User: What surface does this nanobody cover on its target, a bacterial microcompartment protein that forms a homohexamer?

Target: MKDALGLIETKGLVPAIEAADAMCKAANIALIGYENVGSGLVTVMVRGDVGAVNAAVESGIEAAGRIGCVVSSRVIARPHNDIEKIAAKHKT

Starting nanobody: QVQLQESGGGLVQAGGSLRLSCAVSGIIDTISFGYWYRQAPGKQRELVAIILRLGTADYADSAKGRFTISRDNTKNTVYLQMDNLKPEDTAVYYCNADYRRAEYWGQGTQVTVSS

This is the structural model for those sequences.
């Protein structure tokens, strides 16, 4: 994976939809996955530039939190893994 | 106290396979998200794989096609199946999990791949 990842897990579908809507409005990100656990937990996963994902997740947490419960969230900002391997070869 | 305990690391020849396990204890339900990270000598720690509550996964480019993350929510255990191992996969592998808006890490397990 080359882009940053953003995750929001909510209690209930309605807060998850609100989070997803807020994320898409806040930044240029791609929705790449979701899970509906059936016990009321829903997760949305997005990908994009690290700045975009940070802004999106912040907006999504705020929006979902106003109408429901955010169970967990995570932003993973990472460089391209192939670039790190190439750099490591040069430095050993 | 929430604890993550990795197991399954070791020494293996190139082309071989290992399965890492991460047992999560001290929780009353299940983790939200599970992760495997690795850190090779002299390098920054890098994400290898992520798994959502029902098994939706995503992988680093270096892991795609060779590694598989999975989880068993009845055992609160996250797994990393590593196939066709290469010397460049040599690292300490760390389990990481999100539970109840907090982040937890294991102590790590050494994987060494000889040529």
């Amino acid at each position: 994976m080359k882009d940053a990842l953003g995750l929001i897990e909510t209690k209930g579908l309605v807060p998850a939809i609100e989070a997803a809507d807020a994320m898409c409005k806040a930044a240029n990100i791609a929705l790449i996955g979701y899970e509906n656990v059936g016990s009321g937990l829903v997760t949305v996963m997005v990908r994009g530039d690290v700045g975009a994902v940070n802004a999106a997740v912040e907006s999504g947490i705020e929006a979902a939190g106003r109408i429901g419960c955010v169970v967990s969230s995570r932003v993973i900002a990472r460089p391209h893994n192939d670039i790190e391997k190439i750099a490591a070869k040069h430095k050993t | 106290q929430v604890q993550l305990q990795e197991s399954g690391g070791g020494l293996v020849q190139a082309g071989g396979s290992l399965r890492l396990s991460c047992a999560v204890s001290g929780i009353i339900d299940t983790i939200s998200f599970g992760y495997w990270y690795r850190q090779a000598p002299g390098k920054q720690r890098e994400l290898v794989a992520i798994i959502l509550r029902l098994g939706t996964a995503d992988y680093a480019d270096s892991a795609k096609g060779r590694f598989t993350i999975s989880r068993d929510n009845t055992k609160n255990t996250v797994y990393l199946q590593m196939d066709n191992l290469k010397p460049e996969d040599t690292a300490v592998y760390y389990c990481n999990a999100d539970y109840r808006r907090a982040e937890y890490w294991g102590q790590g397990t050494q994987v060494t791949v000889s040529s």

Expert: It covers a face built mostly from strands, where the target's nonpolar Leu7 and Ile76 lie among charged Glu9, Glu35 and Arg74. All structures and binding outcomes here are computed predictions, not measurements. Numbering runs sequentially along each chain, without an antibody scheme.

User: Is the F33R variant a weaker or stronger partner for the target?

Expert: Weaker, the prediction suggests. In CDR1, Phe33 rests against the target's Leu7, Glu9, Thr43 and Ser72. Arginine trades that packing for a salt bridge to Glu9, the pose shifts, and binder Ser32 loses its hydrogen bonds. The charge pair seems a poor substitute for the ring.

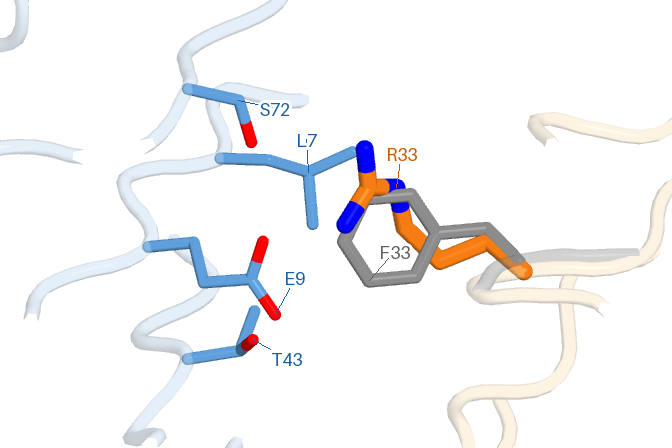
F33R, with the old side chain gray, the new one orange, and target Leu7, Glu9, Thr43 and Ser72 blue. In every panel, a dashed line is a polar contact in that particular model; the text goes by what most predictions agree on, which may be fewer bonds.

User: Does T30S/T56W leave binding intact?

Expert: Yes, and predicted binding improves, so both changes enter the working design. In CDR2, Trp56 gives up threonine's side-chain contacts with target Glu35, keeps the backbone hydrogen bond, and reaches target Leu5, Ile32 and Met45. Covering that nonpolar patch plausibly helps. Position 30 in CDR1 has no lasting contact either way, though this trial cannot separate the two changes.

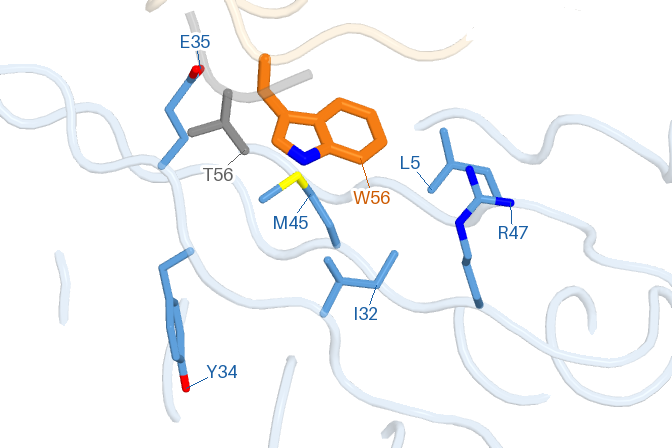
T56W beside target Leu5, Ile32, Glu35 and Met45.

User: Is binding lost with G55I/R101G?

Expert: Yes, predicted binding declines sharply. In the working design, Gly55 of CDR2 hydrogen-bonds through its backbone to target Glu35, and Arg101 of CDR3 bonds to the backbone of target Val70 and Val71. The variant cannot be placed reliably, so the responsible change is unclear.

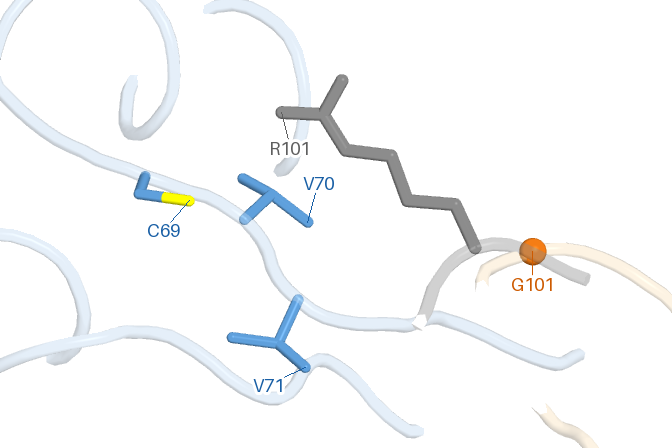
R101G beside target Cys69, Val70 and Val71.

User: Does E103Y confer improved recognition of the target?

Expert: No; modelled recognition is about the same, and Glu103 stays. This CDR3 position exchanges a salt bridge with target Arg74 for packing against it, while binder Asp58 gains a salt bridge to target Arg78. These may offset one another.

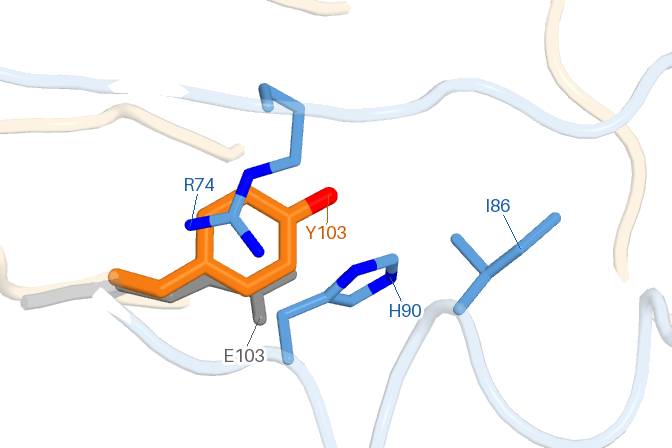
E103Y with target Arg74, Ile86 and His90.

User: Does S32H/R100M make a weaker or stronger partner?

Expert: Much weaker, by prediction. Ser32 in CDR1 hydrogen-bonds to target Glu9 and Ser72, whereas Arg100 in CDR3 only grazes target Val71 and Ser72. Histidine may be too bulky for serine's place, but there is no dependable pose, and neither change is tested alone.

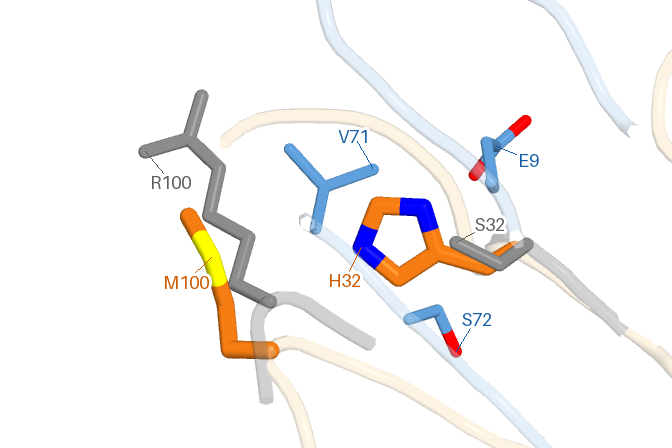
S32H/R100M near target Glu9, Val71 and Ser72.

User: Does D98N/R101M leave binding intact?

Expert: No, it severely impairs computed binding. In CDR3, Asn98 still hydrogen-bonds to target Arg74 but lacks aspartate's salt bridge. Met101 lies against target Val70 and Ser72 without arginine's bonds to the target backbone. Either loss could matter.

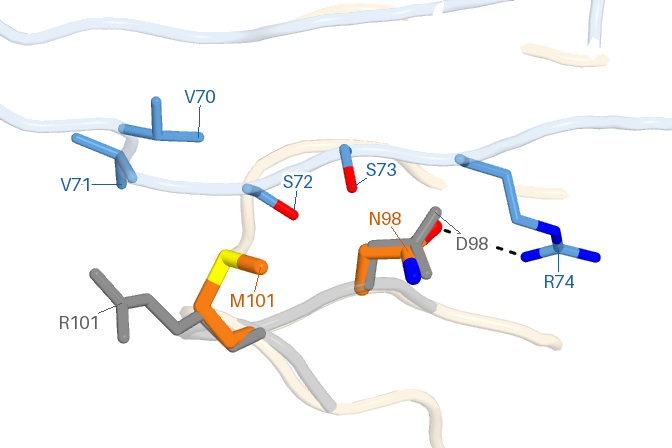
D98N/R101M along target Val70 through Arg74.

User: Is binding lost with G55Y/D98E?

Expert: Yes, it is expected to fall steeply. Tyr55 keeps the backbone bond to target Glu35, and Glu98 keeps the salt bridge to target Arg74, so the contacts do not explain the drop. The pose shifts, perhaps to accommodate the larger side chains.

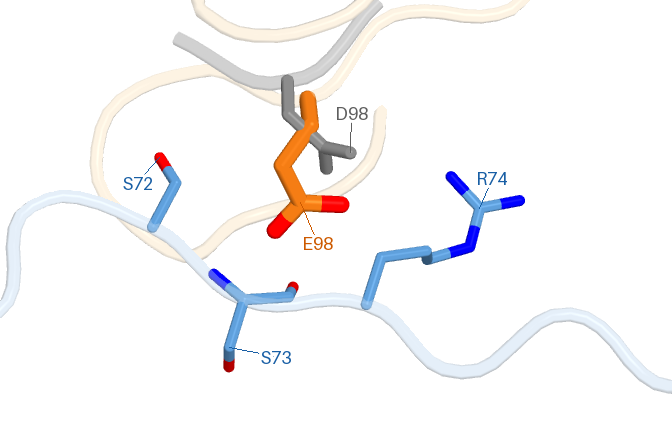
D98E beside target Ser72, Ser73 and Arg74.

User: Does Y35F improve recognition of the target?

Expert: No; predicted recognition is essentially unaffected, and Tyr35 stays in CDR1. Both rings lean on target Arg74 and Ile76, suggesting that the hydroxyl adds little here.

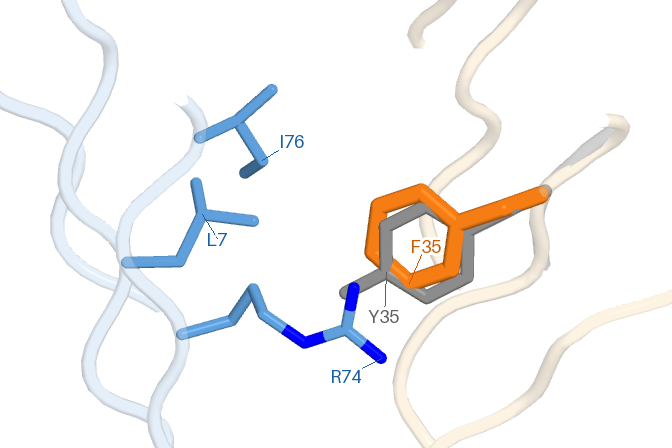
Y35F with target Leu7, Arg74 and Ile76.

User: Is the I50Y variant a weaker or stronger partner?

Expert: Weaker, as modelled. Ile50 in CDR2 touches target Leu5, and tyrosine also reaches target Ile76. However, the pose shifts, and binder Phe33 and Arg53 lose some packing, including against target Glu9. The larger ring seems to gain its contact at their expense.

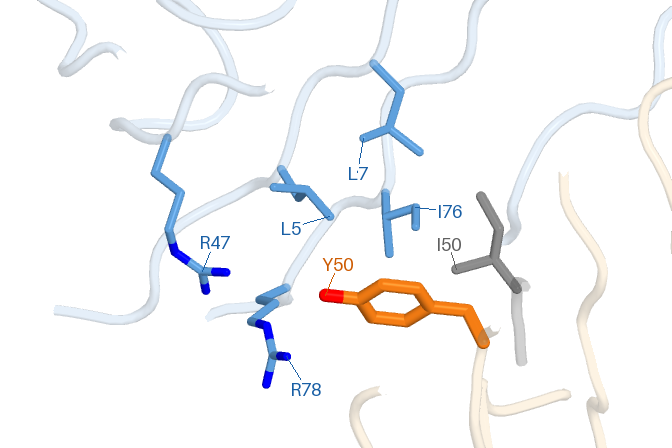
I50Y near target Leu5, Leu7 and Ile76.

User: Does R101G alone leave binding intact?

Expert: Yes, and it improves predicted binding, so it joins the working design. Gly101 keeps the backbone pairing with target Val71, loses the bond to Val70, and adds a backbone bond to Ser72. Glycine's flexibility may let CDR3 settle against this strand. That points to G55I as the likely problem in the earlier pair.

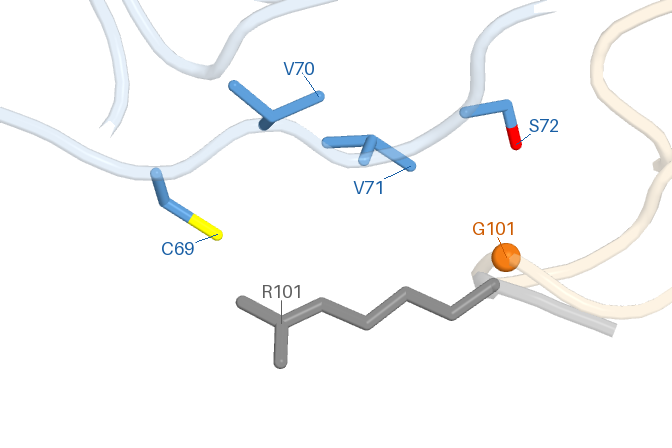
R101G beside target Val70, Val71 and Ser72.

User: Is binding lost with Y35Q?

Expert: No, it is roughly preserved in the prediction, though the change is not kept. Glutamine only brushes target Arg74 and Ile76, and binder Ile50 loses touch with target Leu5. The ring's packing therefore appears dispensable.

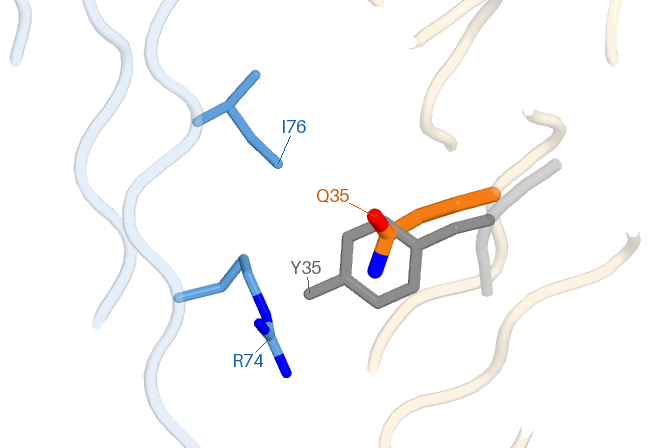
Y35Q beside target Arg74 and Ile76.

User: Does F33L confer improved recognition?

Expert: No, computed recognition worsens greatly. Phe33 now spans target Leu7, Glu9, Thr43, Ser72, Ser73 and Arg74, while the leucine variant has no trustworthy placement. Being nonpolar is apparently not enough, and the broad, flat ring probably matters.

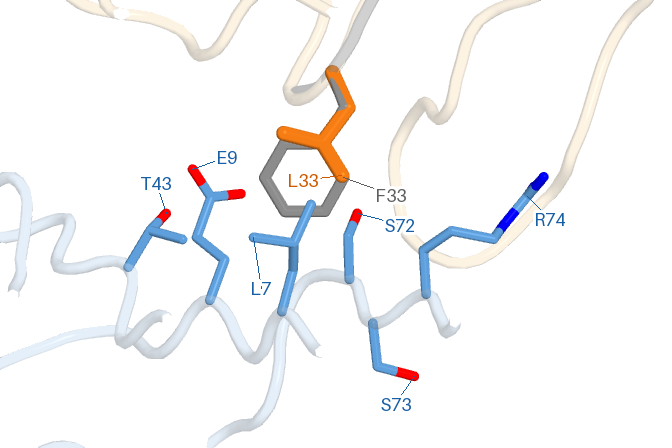
F33L among target Leu7, Glu9, Thr43 and Ser72 through Arg74.

User: Is the I28T/Y35Q variant a weaker or stronger partner?

Expert: Weaker, according to the prediction. Gln35 again makes only glancing contact with target Arg74 and Ile76. Since Y35Q alone is tolerated, I28T seems responsible, by itself or in combination. Neither residue at this CDR1 position steadily touches the target, so the contacts offer no explanation.

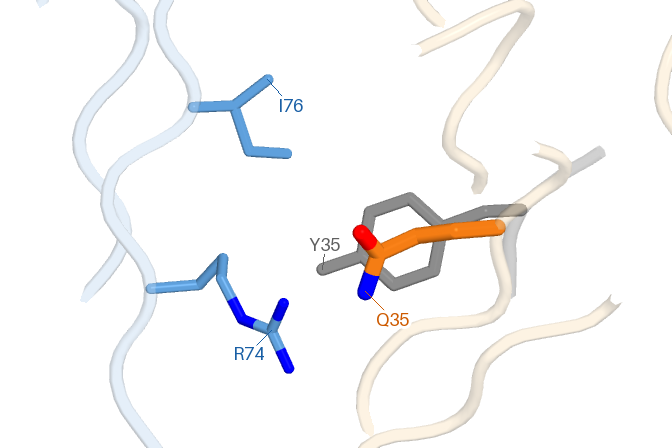
Y35Q with target Arg74 and Ile76.

User: Does L54G/Y59H leave binding intact?

Expert: Yes, and modelled binding improves, so both CDR2 changes enter the working design. Gly54 sheds leucine's packing on target Glu35 and Val37 but retains the backbone bond to Glu35. His59 skims target Arg78, where tyrosine has no stable contact, and binder Leu52 gains packing on target Thr43. The loop may sit more comfortably, but neither change can take sole credit.

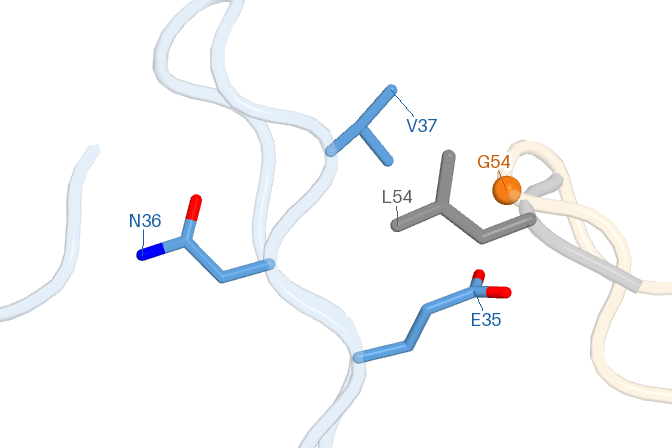
L54G beside target Glu35, Asn36 and Val37.

User: Is binding lost with W56T?

Expert: Yes, predicted binding declines. Threonine recovers its side-chain hydrogen bond to target Glu35 but gives up target Leu5 and Met45. This reversal isolates position 56 and suggests that nonpolar coverage is worth more than the extra bond.

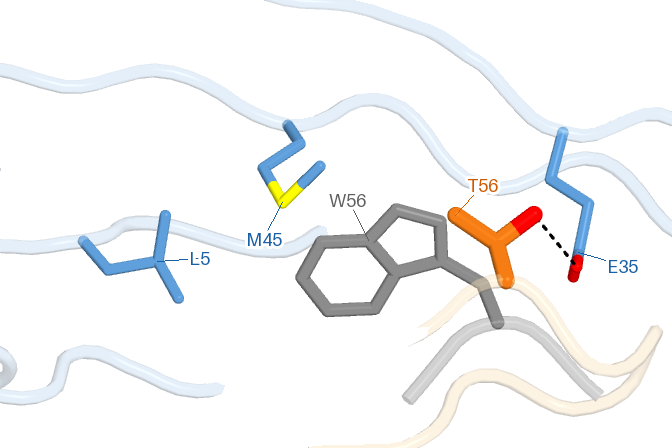
W56T with target Leu5, Glu35 and Met45.

User: Does Y35R/R53N improve recognition?

Expert: No, predicted recognition is far worse. Binder Arg35 keeps tyrosine's packing but puts a positive charge beside target Arg74, which loses its hydrogen bond with binder Asn96. In CDR2, Asn53 still touches target Val37 but loses arginine's salt bridge to Glu9 and packing on Leu41. Both changes plausibly spoil the charge match.

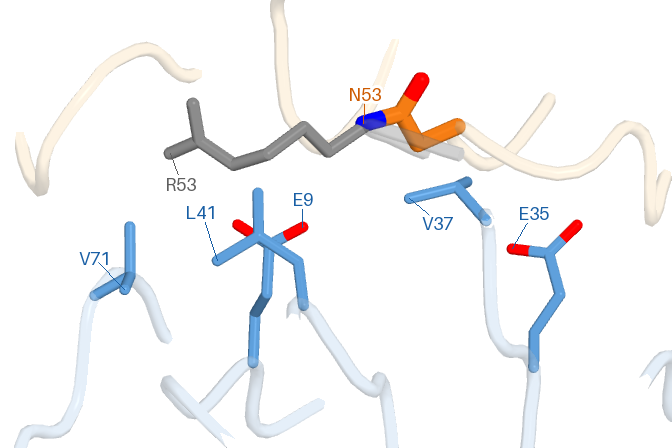
R53N near target Glu9, Val37 and Leu41.

User: Is the F33L/W56F variant a weaker or stronger partner?

Expert: Far weaker in the prediction, with no reliable pose. It removes the Phe33 ring and shrinks the side chain covering target Leu5 and Met45. F33L alone is already very damaging, so this says little about Phe56.

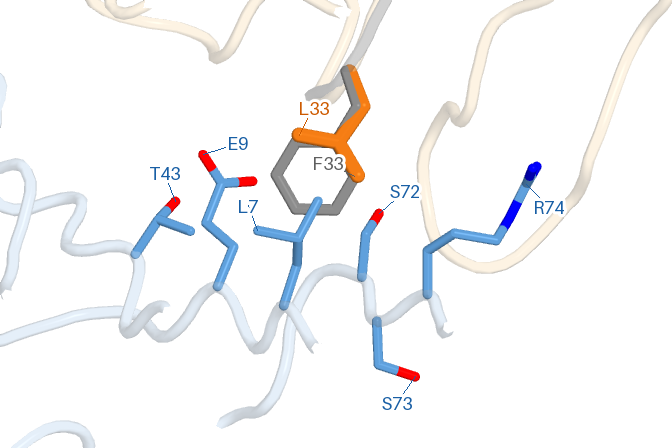
F33L with target Leu7, Glu9, Thr43 and Ser72.

User: Which design comes out best overall?

Expert: The one carrying T30S/L54G/T56W/Y59H/R101G, which has a confidently modelled interface and far better predicted binding than the start.

Final nanobody: QVQLQESGGGLVQAGGSLRLSCAVSGIIDSISFGYWYRQAPGKQRELVAIILRGGWADHADSAKGRFTISRDNTKNTVYLQMDNLKPEDTAVYYCNADYRGAEYWGQGTQVTVSS

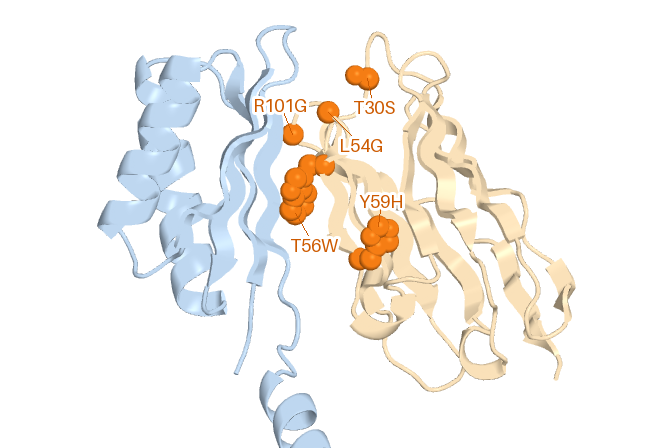
The final complex, with the target pale blue, the binder pale orange, and side chains that differ from the start as orange spheres.

User: What does this target want from a binder?

Expert: The predictions favor two aromatic anchors on the binder: Phe33 over target Leu7 and Thr43, and Trp56 over target Leu5 and Met45. They also favor glycine at 101, whose backbone bonds to target Val71 and Ser72.

Paired changes give less certain support for a small polar Ser32 and positive Arg53 at target Glu9, negative Asp98 at target Arg74, Gly55 beside target Glu35, and Gly54 together with His59. Binder position 35 tolerates phenylalanine or glutamine as single changes, and 103 tolerates tyrosine.

The predictions argue against leucine or arginine at binder position 33 and tyrosine at 50, and probably against bulk at 55 or a positive charge next to target Arg74.